The target was a baseplate assembly protein from Negativicutes, possibly a single domain of it. Its binding site spanned a helix near the N-terminus, neighboring strands and several loops, and the starting design was an 85-residue minibinder that lay across this surface with two helices.

Target sequence: MVIDENTKTALENLIYCGIVCEQNAAAGTVKVTREDKGDKVTGELFVLQRGTKETKDFWIPAIGDAVLCIQLPNFSGKGTGEGFVLGAFYSSVDAPVESSPEARSVHFADGSYVKSDGAGNMEIHAAGNLTLTGATVNIN

Starting binder sequence: GLSHLDELILTAINITLFVLKELSEEDMEELRIEFIEHLADVLEQMVKNSGNKEYEERIKKIKEAKDFEEKLKALKEFREVVRSQ

The two are predicted to dock like this:
Amino acid sequence: MVIDENTKTALENLIYCGIVCEQNAAAGTVKVTREDKGDKVTGELFVLQRGTKETKDFWIPAIGDAVLCIQLPNFSGKGTGEGFVLGAFYSSVDAPVESSPEARSVHFADGSYVKSDGAGNMEIHAAGNLTLTGATVNIN
Amino acid sequence: GLSHLDELILTAINITLFVLKELSEEDMEELRIEFIEHLADVLEQMVKNSGNKEYEERIKKIKEAKDFEEKLKALKEFREVVRSQ
């Protein structure tokens, strides 16, 4: 079979890596550059979230993040389907923040973080104010 | 346990295996080879700063395999390595 360029392009667009170059937090989308395609910029890609309706997860990859992307095929045969970001991964640009696989943390650009070290210790660090509210706040 | 990178790797592999199954006609073998080689390039980009030498070697094995059947075998073996983390 002779593979035409349109078929190769469609397959290469099903799954690929990109570098975030634009954010649209209000839409929950990013655009990425594809180094494998001469730094072409994609259309808007929806960032996959773990909940969106009532329980909301909110995370938008930062400009410069390396991300794995997919493009759904258009099953009607007209144009392209929706594209998604599945997640970011550490790269030559950004090294892991933890060296232990037992640690779990979220670090924010402002220097704030929440961390479990995997050995029974938790840290919460706010670069600014830390506010705790609840009907009752018990401290040992 | 599975790191976030491992989960992304498995997702990419499983999507690819699904697509390869849909391209199962005999006249599509060159297309299957092109797609699995594309996946190997994607996986290489994902792991190159990870420091995981076994992942790097397994991806190289996929790229260097001589035909589609050996490439597919190498890909499935890599999936099992990642799953066993």
């Amino acid at each position: 079979m002779v593979i035409d360029e349109n078929t190769k392009t469609a397959l290469e667009n099903l799954i690929y890596c990109g570098i975030v170059c634009e954010q649209n937090a209000a839409a929950g989308t990013v655009k990425v550059t594809r180094e494998d395609k001469g730094d072409k910029v994609t259309g808007e890609l929806f960032v996959l979230q773990r909940g969106t309706k009532e329980t909301k997860d909110f995370w938008i990859p930062a400009i410069g993040d390396a991300v794995l992307c997919i493009q759904l095929p258009n099953f009607s045969g007209k144009g392209t389907g929706e594209g998604f970001v599945l997640g970011a991964f550490y790269s030559s640009v950004d090294a892991p923040v933890e060296s232990s696989p037992e640690a779990r943390s979220v670090h924010f650009a402002d220097g704030s973080y929440v961390k479990s070290d995997g050995a029974g210790n938790m840290e919460i660090h706010a670069a600014g104010n830390l506010t705790l509210t609840g009907a009752t706040v018990n401290i040992n | 346990g599975l790191s976030h990178l491992d989960e992304l790797i498995l997702t990419a592999i499983n999507i690819t295996l699904f697509v390869l199954k849909e391209l199962s006609e005999e006249d599509m073998e060159e297309l299957r080879i092109e797609f699995i080689e594309h996946l190997a390039d994607v996986l290489e980009q994902m792991v190159k700063n990870s420091g995981n030498k076994e992942y790097e070697e397994r991806i190289k094995k996929i790229k260097e395999a001589k035909d589609f059947e050996e490439k597919l075998k190498a890909l499935k073996e890599f999936r099992e390595v990642v799953r066993s983390q």

All structures and binding outcomes here were computed, not measured. Each mutant was built on the template, meaning the best design up to that point, and compared with it.

## Mutant 1: H4→S

In predicted binding, H4→S was neither a gain nor a loss. In the binder's first helix, H4 had hydrogen-bonded to the backbone of target A88, which the shorter serine only grazed. That bond therefore appeared dispensable, and the template kept histidine.

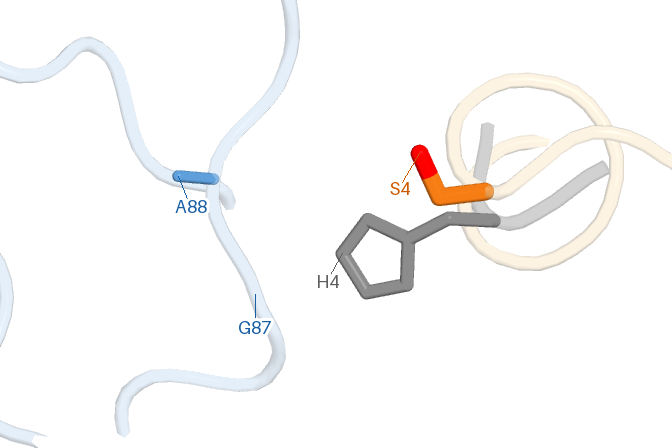
H4→S near target G87 and A88, with the old side chain in gray, the new one in orange and target residues in blue. Dashes in these pictures mark polar contacts in a single prediction; the discussion ignores those that don't recur across predictions.

## Mutant 2: L8→I, A12→M, E34→S

Together, L8→I, A12→M and E34→S were predicted to destabilize the complex severely and were discarded. In the first helix, L8 had packed against target L68, L86, G87 and F89, while A12 had brushed target I15 and L68. E34, in the second helix, had barely reached target K8. The mutant could not be placed reliably on the target, so its contacts offered no explanation.

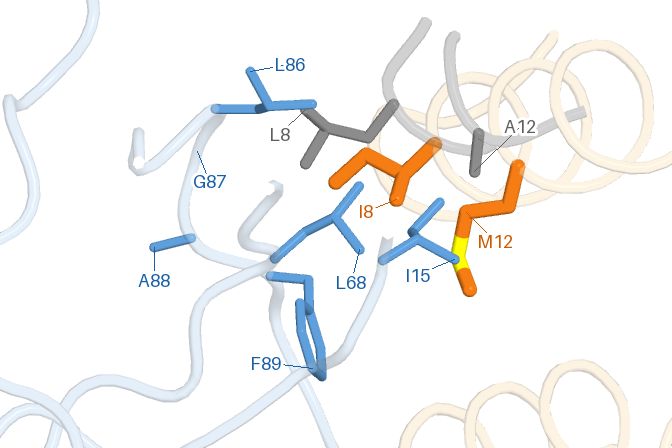
L8→I and A12→M, with target I15, L68 and L86 through F89.

## Mutant 3: A12→I, L23→I, F35→L

With A12→I, L23→I and F35→L, the binder's predicted hold was weaker, and the template stood. Binder L23 and F35 had both rested on target L11, with F35 also reaching L14. Again no reliable binding pose emerged. Both mutants that enlarged A12 lost ground, which may indicate limited room there, but each carried other swaps.

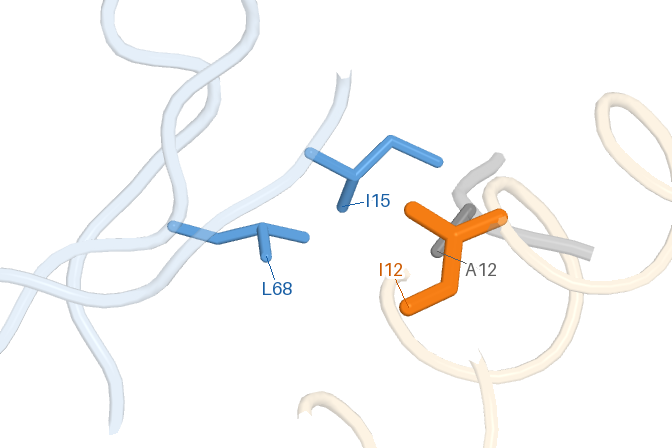
A12→I beside target I15 and L68.

## Mutant 4: L8→D

L8→D greatly weakened predicted binding and was not retained. It replaced the leucine lying on target L68, L86, G87 and F89 with a short, charged side chain. The resulting pose was uncertain, but burying a carboxylate against so nonpolar a patch would probably be costly.

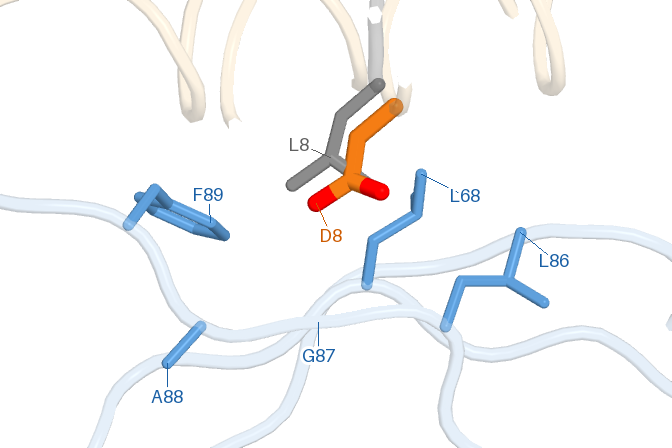
L8→D, with target L68 and L86 through F89.

## Mutant 5: H4→I, E34→L, M46→Y

The mutant carrying H4→I, E34→L and M46→Y was predicted to bind far worse and was dropped. Isoleucine could not supply the side-chain hydrogen bond of H4, and tyrosine was bulkier than M46, which had packed from the second helix onto target L68 and F89. Without a dependable pose, the loss could not be traced to any one swap.

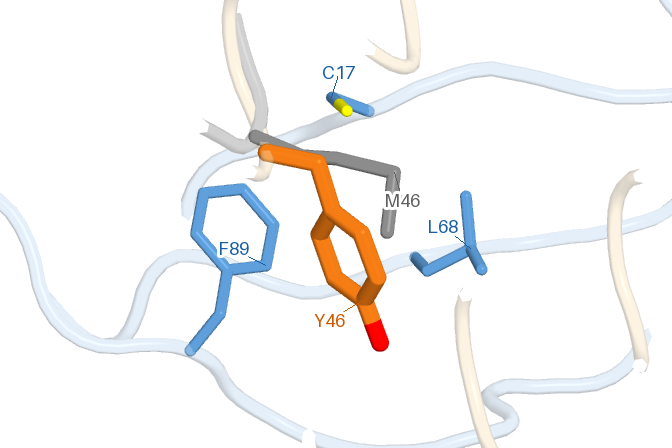
M46→Y, with target C17, L68 and F89.

## Mutant 6: E30→H, L31→I, M46→I

For predicted binding, E30→H, L31→I and M46→I were about level with the template, which stayed in place. All lay in the second helix. H30 lost the glutamate's contact with target I3, I31 met target D4 instead of I3 and L11, and binder L5 came away from target F89. I46 preserved the packing on target L68 and F89, suggesting that another aliphatic residue could serve there.

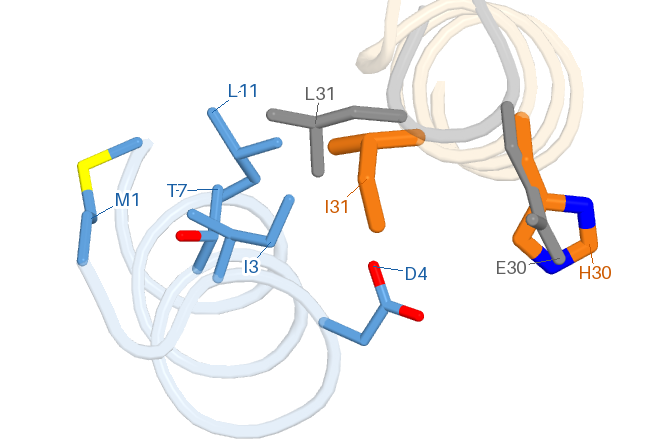
L31→I and E30→H, with target M1, I3, D4, T7 and L11.

## Mutant 7: E30→V, E34→D, N49→A

The combination of E30→V, E34→D and N49→A was predicted to stabilize the complex and became the template. V30 had no steady contact where glutamate had met target I3, and D34, like E34, only grazed target K8. A49, in the second helix, retained the asparagine's contact with target S91 but not S92. Binder L5 and L8 both lost target F89. These contacts did not explain the gain, and no single swap could be credited.

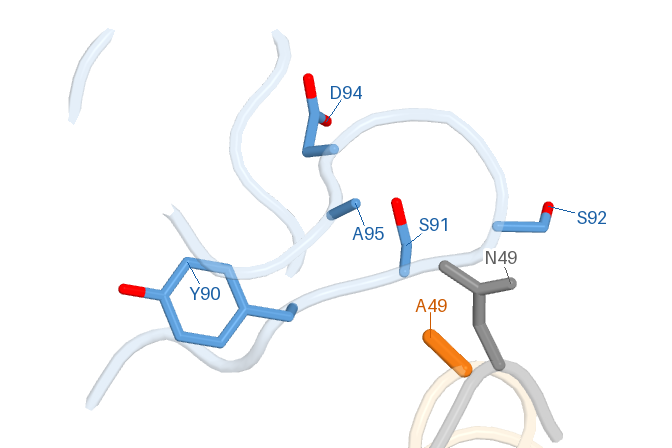
N49→A, with target Y90, S91, S92, D94 and A95.

## Mutant 8: L8→M, L23→Y, F35→Y

With L8→M, L23→Y and F35→Y, the modelled hold on the target was weaker, and the swaps were set aside. M8 kept target L68 and G87 but traded L86 for F89. Y23 added target T7 to its L11 contact, and binder A49 reached target Y90. Y35 stayed on target L11 and hydrogen-bonded to its backbone, but left target I15. The new contacts may not have offset the lost nonpolar packing.

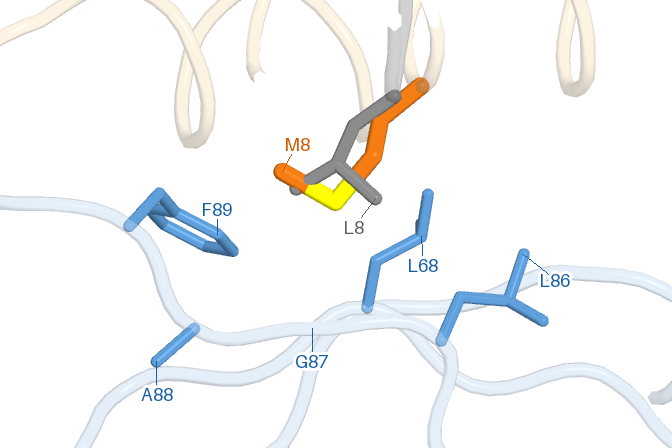
L8→M, with target L68 and L86 through F89.

## Mutant 9: Q45→E

Q45→E left predicted binding essentially as it was, so glutamine was kept. Both side chains packed from the second helix onto target C17. The glutamate also brought a negative charge close to target E35, with no evident net penalty.

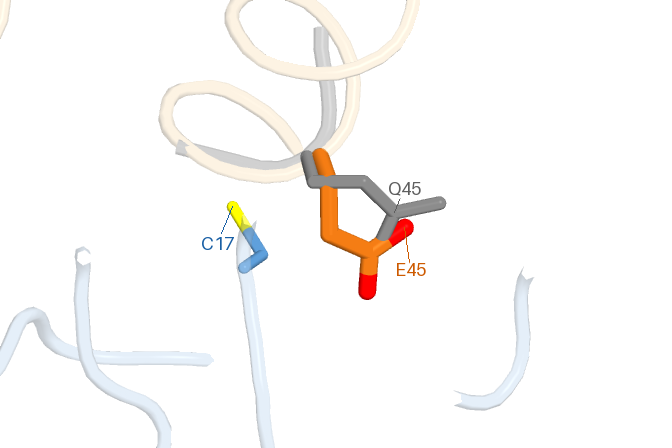
Q45→E beside target C17.

## Mutant 10: H38→R

The H38→R mutant was predicted to bind worse and was rejected. In the second helix, H38 had packed on target E12 and hydrogen-bonded to the backbones of target E12 and I15. Arginine kept the E12 interactions but lost the bond to I15 and sat near the positively charged target R34. Binder L31 also lost target K8, and binder F35 lost target I15. Charge repulsion and a poorer fit of the longer side chain were plausible causes.

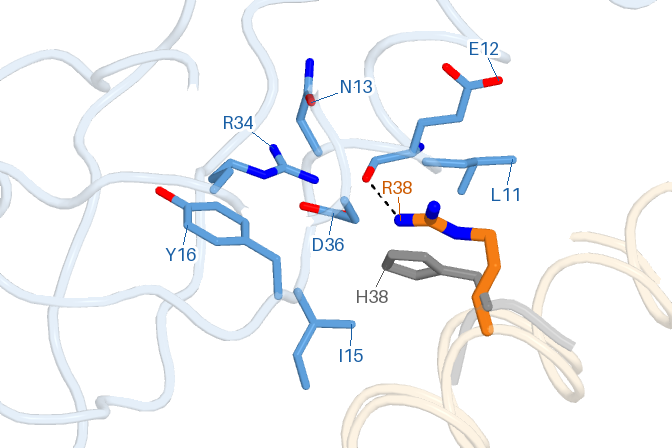
H38→R, with target L11, E12, N13, I15, Y16, R34 and D36.

## Mutant 11: L8→Q

In predicted binding, L8→Q was a step backward, and leucine stayed. Glutamine kept only target G87, giving up L68 and L86, while binder H4 lost its bond to the backbone of target A88. Together with the aspartate result, this suggested that the patch disfavored polar side chains, and a charged one most.

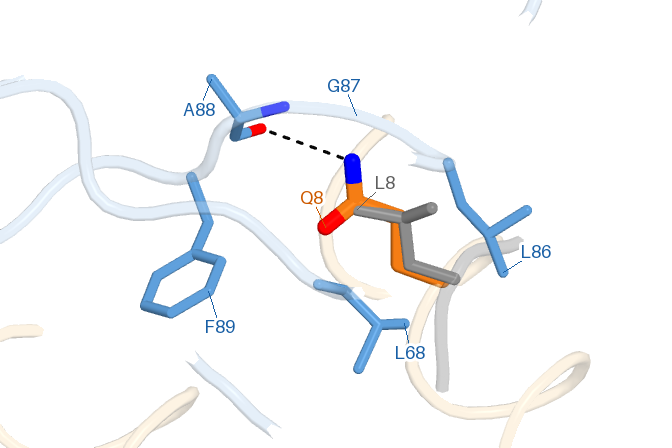
L8→Q, with target L68 and L86 through F89.

## Mutant 12: D34→Y

D34→Y was predicted to stabilize the complex and was carried forward. Where aspartate had barely reached target K8, tyrosine packed against target I3, K8 and E12 and hydrogen-bonded to E12. Binder V30 gained target I3 and binder F35 gained target L14, although binder L31 lost target K8. The ring probably helped by covering nonpolar parts of these side chains while presenting a hydroxyl for hydrogen bonding.

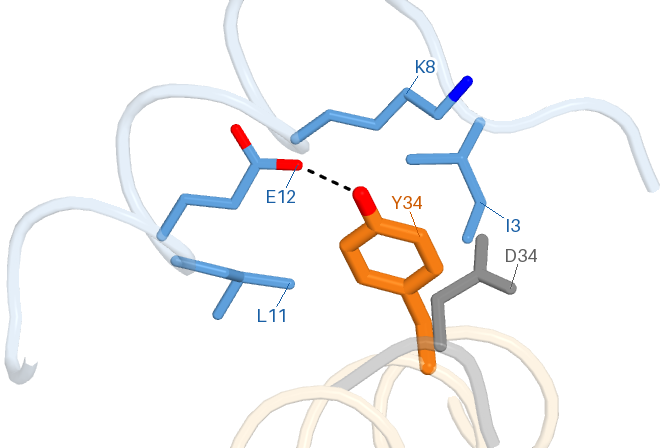
D34→Y, with target I3, K8, L11 and E12.

## Mutant 13: Y34→R

In the Y34→R mutant, the predicted hold was much weaker, so tyrosine remained. Arginine only skimmed target K8, losing the ring's packing and the bond to target E12, and binder V30 lost target I3. Although arginine could in principle pair with E12, no salt bridge appeared. Length and charge seemed a poor substitute for the aromatic surface.

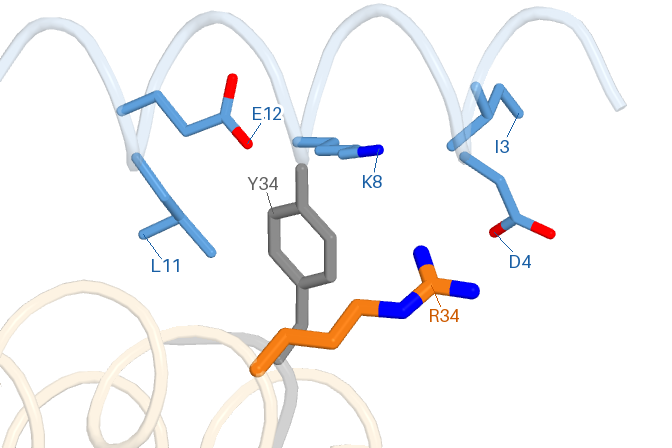
Y34→R, with target I3, D4, K8, L11 and E12.

## Mutant 14: H4→Q, Y34→E, A49→N

H4→Q, Y34→E and A49→N together weakened predicted binding and were not adopted. Q4 preserved the backbone bond to target A88, and N49 regained target S92 alongside S91. E34 made only slight contact with target K8, in place of the tyrosine's packing and hydrogen bond. Binder L23 gained target L11, while binder F35 lost target I15. Removal of tyrosine was the likeliest cause, though this mutant did not isolate it.

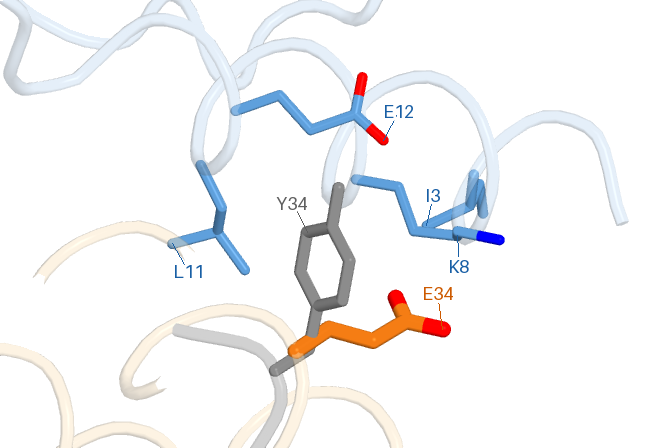
Y34→E, with target I3, K8, L11 and E12.

## Mutant 15: V30→A, Y34→K, F35→Y

The mutant with V30→A, Y34→K and F35→Y was predicted to bind far worse and was dropped. V30 had packed on target M1 and I3, whereas alanine only brushed I3. K34 made no lasting contact, and Y35 kept target L11 but lost L14 and I15. Binder D27 picked up target M1, which apparently did not make up for the thinner packing at all the swapped positions.

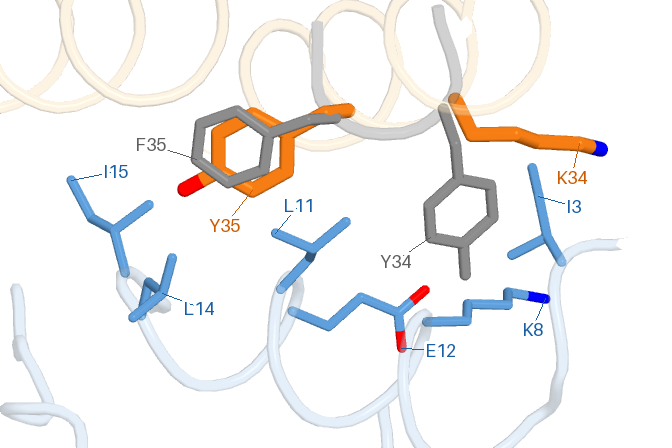
F35→Y and Y34→K, with target I3, K8, L11, E12, L14 and I15.

## Mutant 16: I15→W

In predicted binding, I15→W was a large improvement, and it became the template. The binder's isoleucine, in the first helix, had barely reached target I70 and L86. Tryptophan packed against target I15, I70, Q71, L72 and P73 and hydrogen-bonded to the backbone of target L14. Binder E22 also gained target F75. The indole appeared to fill an underused, mostly nonpolar surface while its NH found a backbone partner.

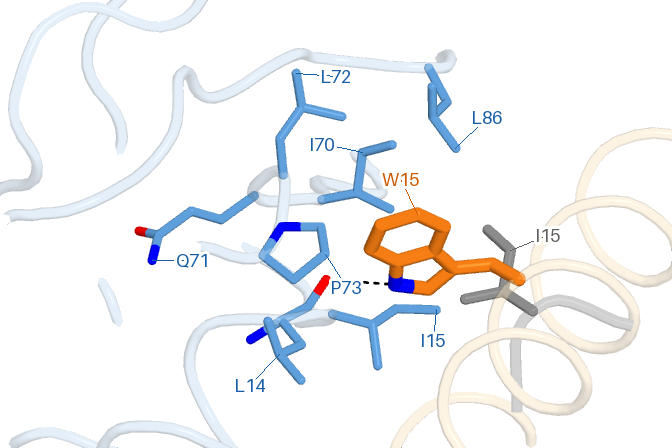
Binder I15→W, with target L14, I15, I70 through P73, and L86.

## Mutant 17: L23→N

L23→N was predicted to destabilize the complex and was not kept. Binder L23, in the first helix, had only lightly touched target L11, and asparagine made no steady contact. So small a change in contacts hardly explained the loss. Leucine may also have supported the binder's fold, since asparagine is more polar and less suited to helices.

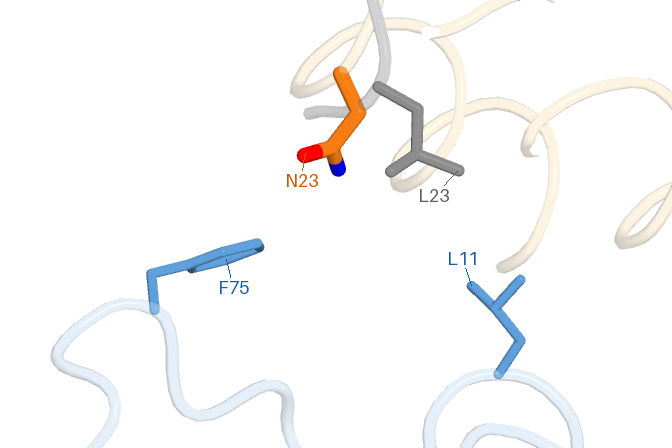
L23→N, with target L11 and F75.

## The final design

Mutant 16 was the best design overall. It carried I15→W, E30→V, E34→Y (by way of aspartate) and N49→A, and was predicted to bind far better than the starting design, with a confidently modelled interface.

Final binder sequence: GLSHLDELILTAINWTLFVLKELSEEDMEVLRIYFIEHLADVLEQMVKASGNKEYEERIKKIKEAKDFEEKLKALKEFREVVRSQ

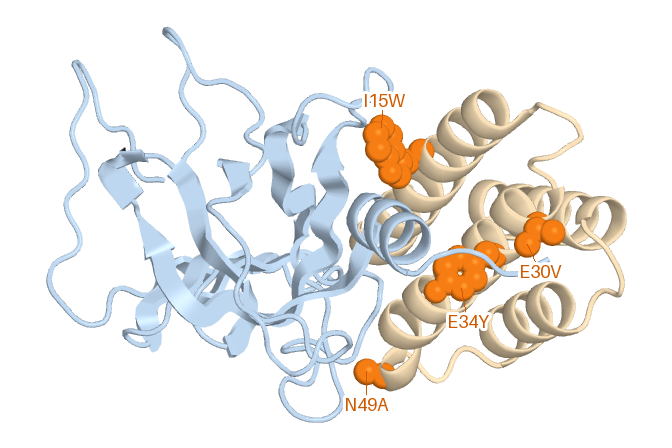
The final complex, with the target in pale blue, the binder in pale orange and side chains that differ from the start as orange spheres.

The predictions favored large aromatic side chains that combined packing with a hydrogen bond at two binder positions: W15 against target L14, I15 and I70 through P73, and Y34 against target I3, K8 and E12. They also favored leucine at binder position 8, on target L68, L86 and G87, and histidine over arginine at 38, beside the backbone of target I15. Nonpolar F35 on target L11, L14 and I15 and an aliphatic residue at 46 on target L68 and F89 supported the interface, although these positions were varied only alongside others. Binder positions 4 and 45 tolerated the polar swaps tried there alone.

The predictions argued against polar or charged residues at binder position 8, charged residues in place of Y34, arginine at 38 and asparagine at 23. More tentatively, they also disfavored enlarging A12 or replacing F35 with tyrosine.